User: The target is a SUKH-3 domain-containing protein from Flavobacteriaceae.
Target sequence: MDDTKENFIHVLKDAGWHQGRNIKSKIEDNPLYKLFPKNVQNFFCEFGGLTLHVENKFEIMAIYINHFSNPKALEYYDSNTYRINDEIDLGKDDLTYYYSTLIGLQLYPVAGLIEHNTVLMDENGNFYIIDFIPQLIWISNNTFDALVKIVLGSSDISILNEHTLTWMAPVGKELNHILPLNPLFRENNPWG
Starting minibinder: SKKEILKEIIFAGFELREYLYEKAGEDEYKRFVFDDDNKELKEIVEKMKERIKELYDLYDKED

Computed backbone of the complex, before any changes:
């Protein structure tokens, strides 16, 4: 574990990270930044714009400033809009909106992986992946642990069962975290 | 449209996951997602993933 952590720190430093990194002055005037919860803001301040060079490309949003100026993204991330309704409108936010609605908590894309895998955060500091299948995977509630698990792979994760709206524990383990679920959709799958 | 293609992606994903659940049960479904030791299921899953990749290609081209 200590060797794994040291190796990952080297990956971060090679990408441009350093202890105390903070790009707040570059992004704080972006209207989207003000709409993000504190945990997401802190993540972008420390890690925004980095590309981690691993076997699979892991790009923390390189467009953190330009993409946040996108009017479509602004509409989605409006802090006064929490879209819980009887019908999913994927035209605004595709899979992010769909999974946010299923769990009843806004997800914020923070990084891209190859082949349409997206890394997301919620306001409580949880990290998720929407993979290309697609499915929603909970990774960790700690930033460093999440990045390590995403970069190196891990089976210590949870997958959302969309039919029962329950989180599946890893094989042979029990869920030891309270994970978000939207009770309004227990019987009403947005896609039938 | 992108919305219709995304719907097809989601339903293709449901089809894949329902197939795995029916053939292997919930525990094997989770194991298959994390562990590739079932060769026969892997070949079928790879074909379904190829269809999903094709749909993502269409999605990326659509406005």
């Amino acid at each position: 574990m200590d060797d794994t952590k040291e190796n990952f720190i080297h990956v971060l430093k090679d990408a441009g990270w350093h202890q105390g990194r903070n790009i707040k002055s570059k992004i704080e005037d972006n209207p989207l930044y003000k709409l993000f919860p504190k945990n997401v803001q802190n993540f972008f301040c420390e890690f925004g714009g980095l590309t981690l060079h691993v076997e699979n490309k892991f790009e923390i949003m390189a467009i953190y400033i330009n993409h946040f100026s996108n009017p479509k993204a602004l509409e989605y991330y409006d802090s006064n809009t929490y879209r819980i309704n009887d019908e999913i409108d994927l035209g605004k936010d595709d899979l992010t909106y769909y999974y946010s609605t299923l769990i009843g908590l806004q997800l914020y894309p923070v990084a891209g992986l190859i082949e349409h895998n997206t890394v997301l955060m919620d306001e409580n500091g949880n990290f998720y992946i929407i993979d290309f299948i697609p499915q929603l995977i909970w990774i960790s509630n700690n930033t460093f642990d999440a990045l390590v698990k995403i970069v190196l792979g891990s089976s210590d994760i949870s997958i959302l069962n969309e039919h029962t709206l329950t989180w599946m524990a890893p094989v042979g383990k029990e869920l030891n975290h309270i994970l978000p679920l939207n009770p309004l959709f227990r019987e009403n799958n947005p896609w039938g | 449209s992108k919305k219709e293609i995304l719907k097809e992606i989601i339903f293709a994903g449901f089809e894949l996951r329902e197939y795995l659940y029916e053939k292997a049960g919930e525990d094997e479904y989770k194991r298959f997602v994390f562990d590739d030791d079932n060769k026969e299921l892997k070949e079928i899953v790879e074909k379904m993933k190829e269809r999903i990749k094709e749909l993502y290609d269409l999605y990326d081209k659509e406005d």
What is the site like?

Model: It is mostly loops, with some helix and strand. Hydrophobic target residues such as Phe132, Ile133 and Met168 mix with polar ones such as His116 and Glu162. All structures and binding outcomes here are computed, with none measured experimentally.

User: How does the first candidate, with binder mutations I10F and E26L, fare?

Model: It is a poorer predicted binder than the start, which remains the parent. Helix 1 gains an aromatic ring and helix 2 loses a charge, but neither design has a reliable pose to explain the result.

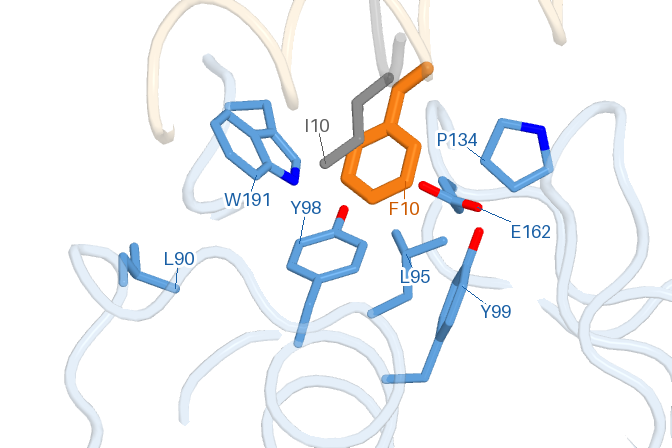
I10F, with the old side chain gray, the new one orange, and target residues including Leu95, Tyr98 and Trp191 blue. Each close-up shows one of several predicted models, with close polar atoms joined by dashes; only those that persist from model to model count as bonds in the text.

User: What about R17K with K49M?

Model: The predicted effect is negative. Helix 1 keeps its positive charge and helix 3 loses one, but with the binder's placement uncertain, no contact can be blamed.

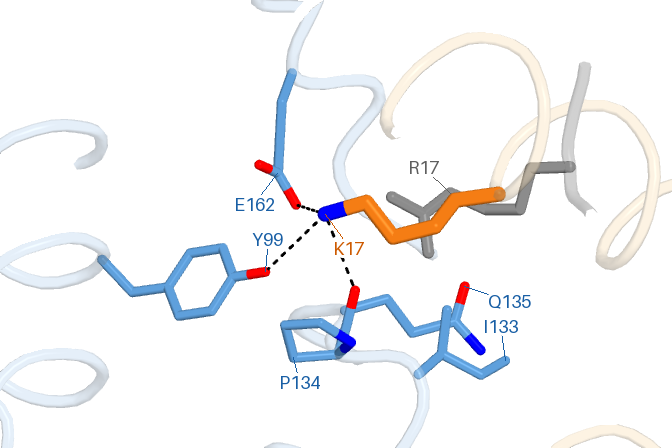
R17K, with target residues including Pro134 and Glu162.

User: And G13V with Y29S?

Model: Predicted binding is weaker. Valine adds bulk to helix 1 and serine removes a ring from helix 2, again without a dependable pose to interpret.

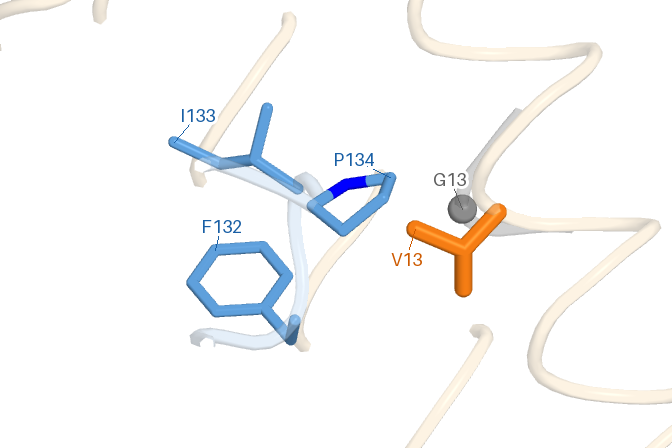
G13V near target Phe132, Ile133 and Pro134, with the old binder laid onto the new pose.

User: What do I9M and E26D do?

Model: The pair is computed to be unfavorable, so the start is still the parent. Methionine is more flexible than isoleucine, and aspartate generally suits helices less than glutamate, but the unresolved pose leaves the cause open.

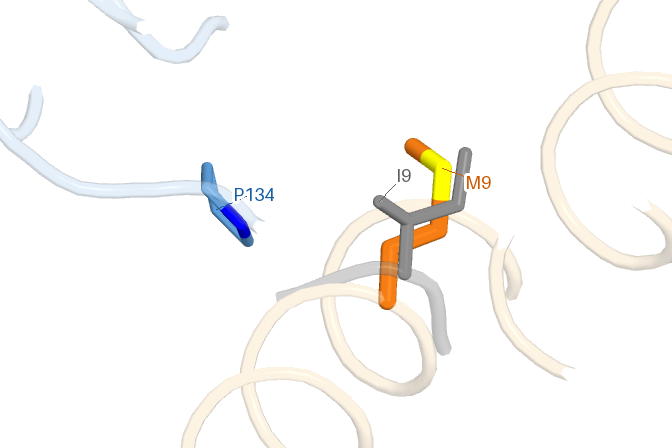
I9M beside target Pro134.

User: How about F14K with M48Y?

Model: Predicted binding is much stronger, and this candidate becomes the parent. The binder now has a defined pose, yet neither its Lys14 in helix 1 nor its Tyr48 in helix 3 consistently touches the target. The benefit may be indirect, perhaps through helix packing, and cannot be assigned to either mutation alone.

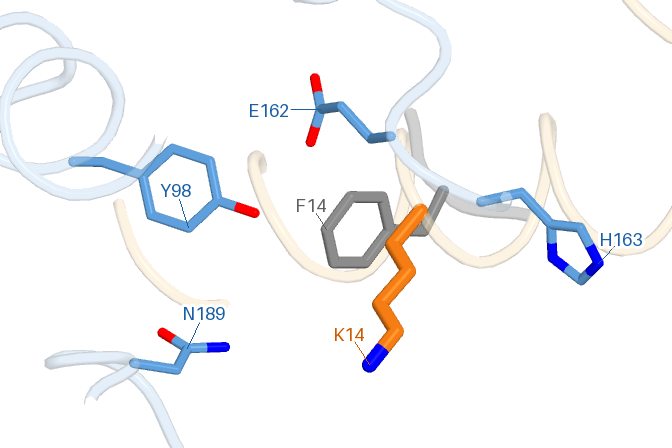
F14K, with target residues including Glu162 and His163.

User: What happens with K3F and K30F?

Model: The modelled interaction gets much weaker. In the parent, Lys3 rests against target Asp93, while Lys30 hydrogen-bonds to the backbone of target Ala169 and touches Val171. A phenylalanine side chain cannot donate that bond, and this candidate has no reliable placement.

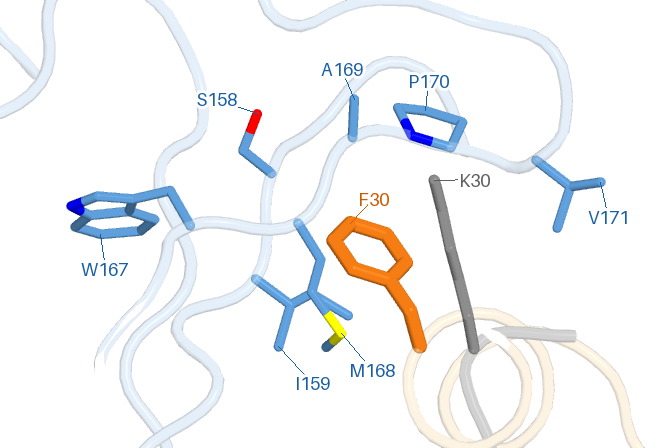
K30F near target Ala169 and Val171, with the variant laid onto the parent's pose.

User: And K30F alone?

Model: Predicted binding is weaker than the parent's. The bond to target Ala169 disappears, the pose shifts, and the ring only grazes target Ile157 and Ile159. Lysine's polar tip probably suits this spot better. The drop is smaller than for the pair, suggesting that K3F adds its own cost there.

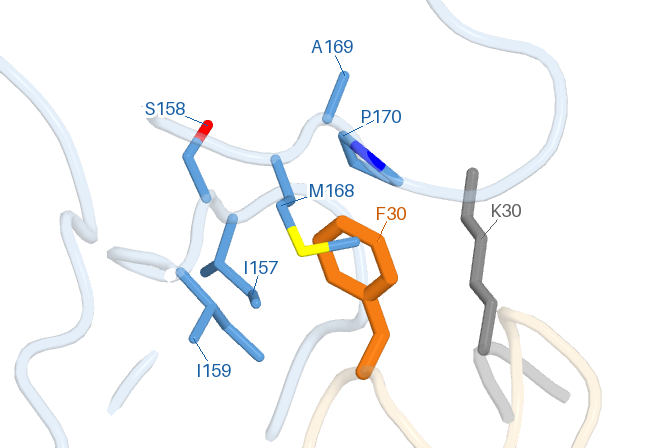
K30F near target Ile157, Ile159 and Ala169, with the old binder laid onto the new pose.

User: What does Y56T do?

Model: It is computed to be highly unfavorable. Tyr56 in binder helix 3 lies against target His116 and Phe132 and hydrogen-bonds to the latter's backbone. Threonine holds no lasting contact, and the binder shifts. It also carries a hydroxyl, but apparently lacks the reach and broad surface this spot needs.

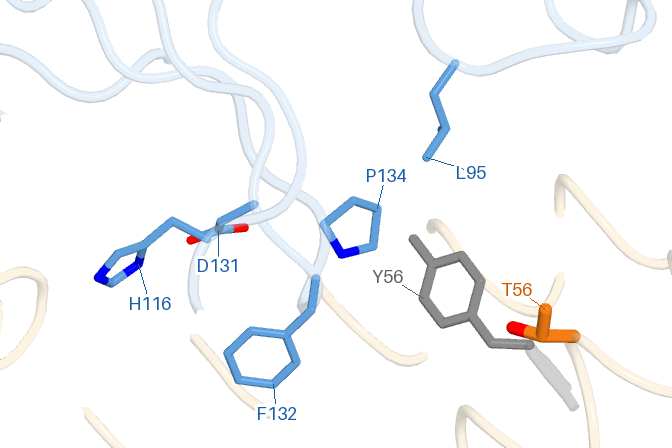
Y56T, with target residues including His116 and Phe132.

User: How does V33L fare?

Model: The modelled interaction gets stronger, so the mutation is carried forward. Val33 in binder helix 2 contacts target Ile159, while leucine keeps that contact and also reaches Met168. The longer side chain probably covers this hydrophobic strand surface more fully.

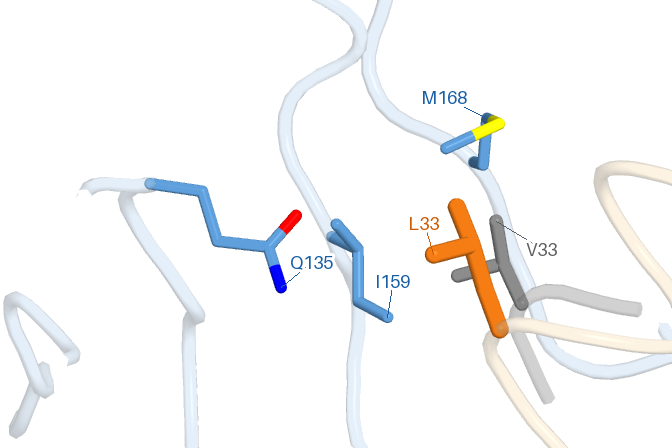
V33L beside target Gln135, Ile159 and Met168.

User: What about K7L with R31A?

Model: This is a far poorer predicted binder. The parent's Lys7 leans on target Trp191 and its Arg31 on target Val171, and neither replacement maintains a contact. Long charged side chains can pack through their hydrocarbon stems, so lost reach may matter at either position.

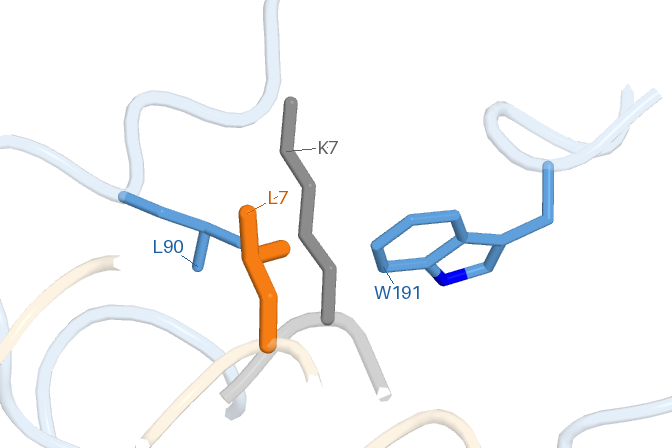
K7L, with target Leu90 and Trp191.

User: And I9V with D60T?

Model: The predicted effect is strongly negative. Binder Ile9 sits against target Pro134, and binder Asp60 hydrogen-bonds to target His116. With both replaced, the pose becomes uncertain. A smaller hydrophobe, the missing carboxylate or both could be responsible.

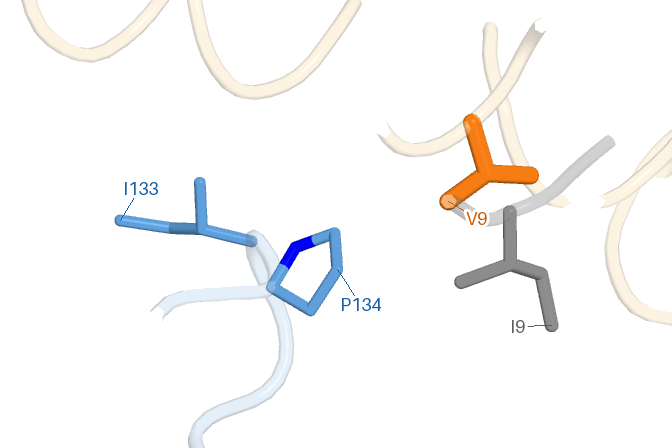
I9V beside target Ile133 and Pro134.

User: What does R17K do by itself?

Model: Predicted binding is weaker, so arginine stays. Lysine keeps the hydrogen bond to target Pro134's backbone and the salt bridge with Glu162, and adds packing against Ile133. Binder helix 2 gains some contacts, but its Leu33 loses target Met168 and its Phe34 loses target Ile159 and Ala169. The cost may lie in that rearrangement, since the local contacts do not explain it.

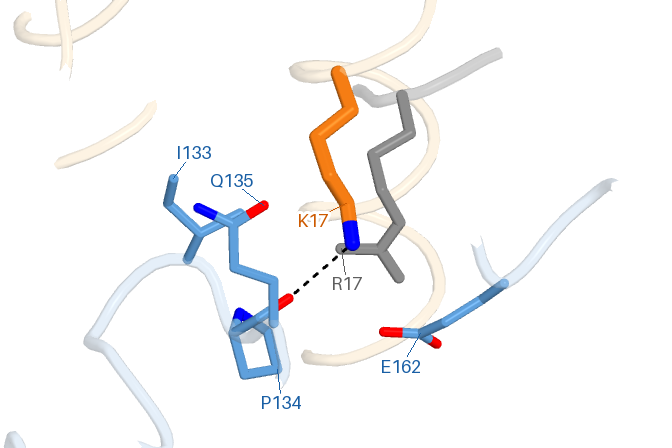
R17K, with target Ile133, Pro134, Gln135 and Glu162.

User: How about F11E with K14F?

Model: This candidate is a better predicted binder and becomes the parent. Neither old residue steadily engages the target, whereas Glu11 meets target Trp191 and Phe14 meets target His163. Binder Glu18 also reaches His163, and binder Lys3 forms a salt bridge with target Asp89. Helix 1 seems better seated, though the mutations are not separated. Phenylalanine's return hints that M48Y drives the earlier gain.

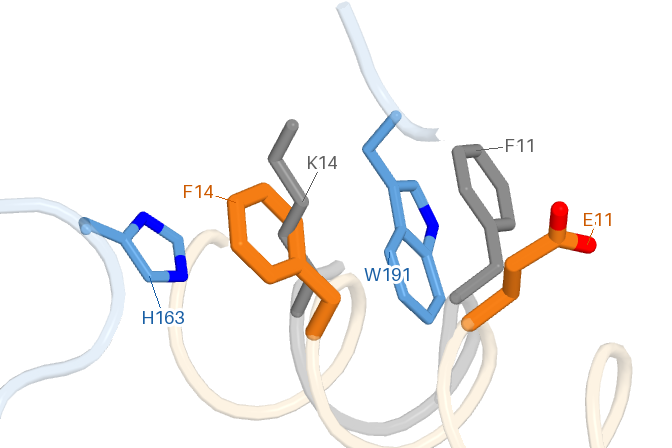
K14F and F11E, with target His163 and Trp191.

User: What happens with D35G?

Model: The predicted effect is positive, and the mutation is kept. Neither residue at this binder loop position has a persistent target contact. Glycine's flexibility may let the helices settle differently: binder Arg17 now touches and hydrogen-bonds to target His163. Meanwhile, binder Lys3, Glu11 and Lys30 lose their links to target Asp89, Trp191 and Ala169, respectively, so contacts only partly explain the gain.

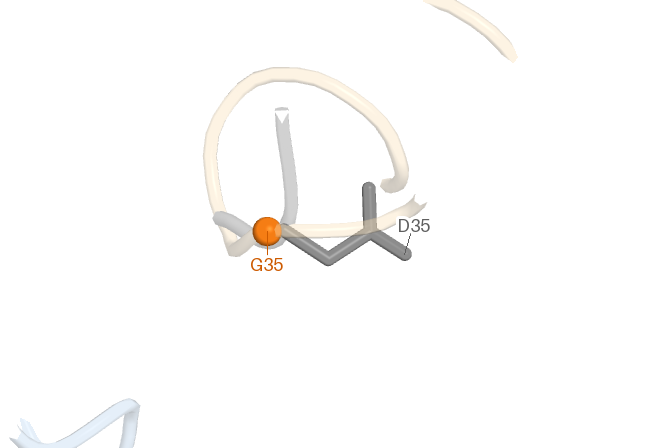
D35G, with no target residue close enough to draw.

User: And F34V with V45D?

Model: The modelled interaction gets far weaker. Binder Phe34 spans target Ile157, Ile159, Met168, Ala169 and Pro170, whereas valine meets only Ser155. Binder Arg17 also loses target His163, despite some new contacts elsewhere. Uncovering the hydrophobic patch is a plausible cause, but Asp45 could also destabilize binder helix 3, although that position has no steady target contact in either design.

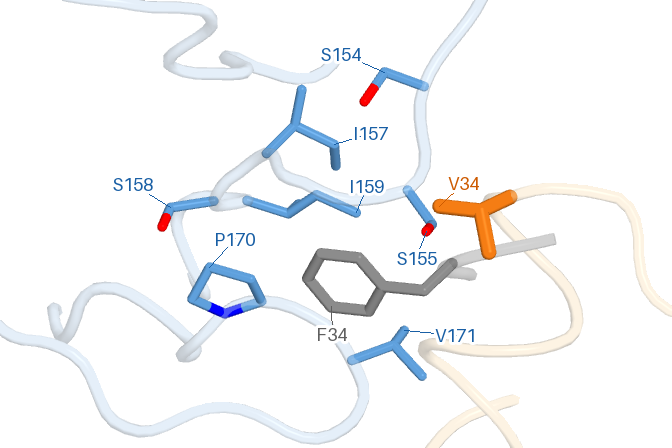
F34V, with target residues including Ser155, Ile157 and Ile159.

User: Which design is best overall?

Model: The candidate carrying F11E, V33L, D35G and M48Y, a far better predicted binder than the start, with a confidently modelled interface.
Its sequence: SKKEILKEIIEAGFELREYLYEKAGEDEYKRFLFGDDNKELKEIVEKYKERIKELYDLYDKED

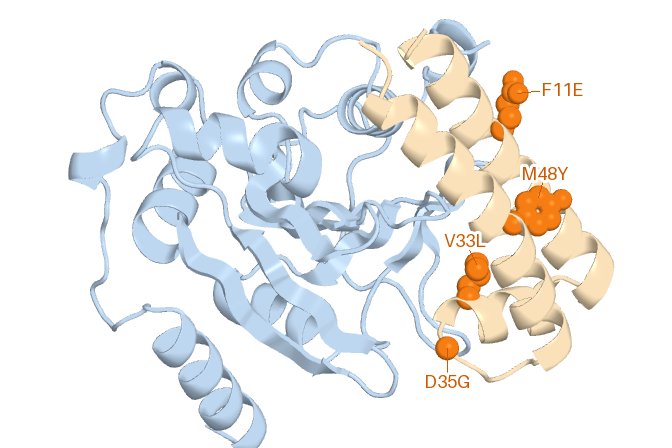
The whole final complex, with the target pale blue, the binder pale orange and side chains that differ from the start as orange spheres.

User: What does this target want from a binder?

Model: The predictions favor large hydrophobic side chains on two patches. In binder helix 2, Leu33 and Phe34 cover the region around target Met168. In helix 3, Tyr56, Ile52 and the stems of Lys49 and Lys53 gather around target Phe132. Helix 1 adds packing, with Leu6 and Ile10 on target Leu95, Ile9 on target Pro134 and Phe14 on target His163.

They also favor well-placed polar groups, notably binder Arg17 for target Pro134, Glu162 and His163, and binder Asp60 for target His116. Long side chains appear useful at binder positions 7 and 31. Away from the interface, Gly35 is preferred, and probably Tyr48.

They argue against threonine at binder position 56, phenylalanine at 30 and even the conservative lysine at 17. Shortening positions 7, 9, 31 or 34, or replacing Lys3 or Asp60, also looks risky, though that evidence comes from paired mutations.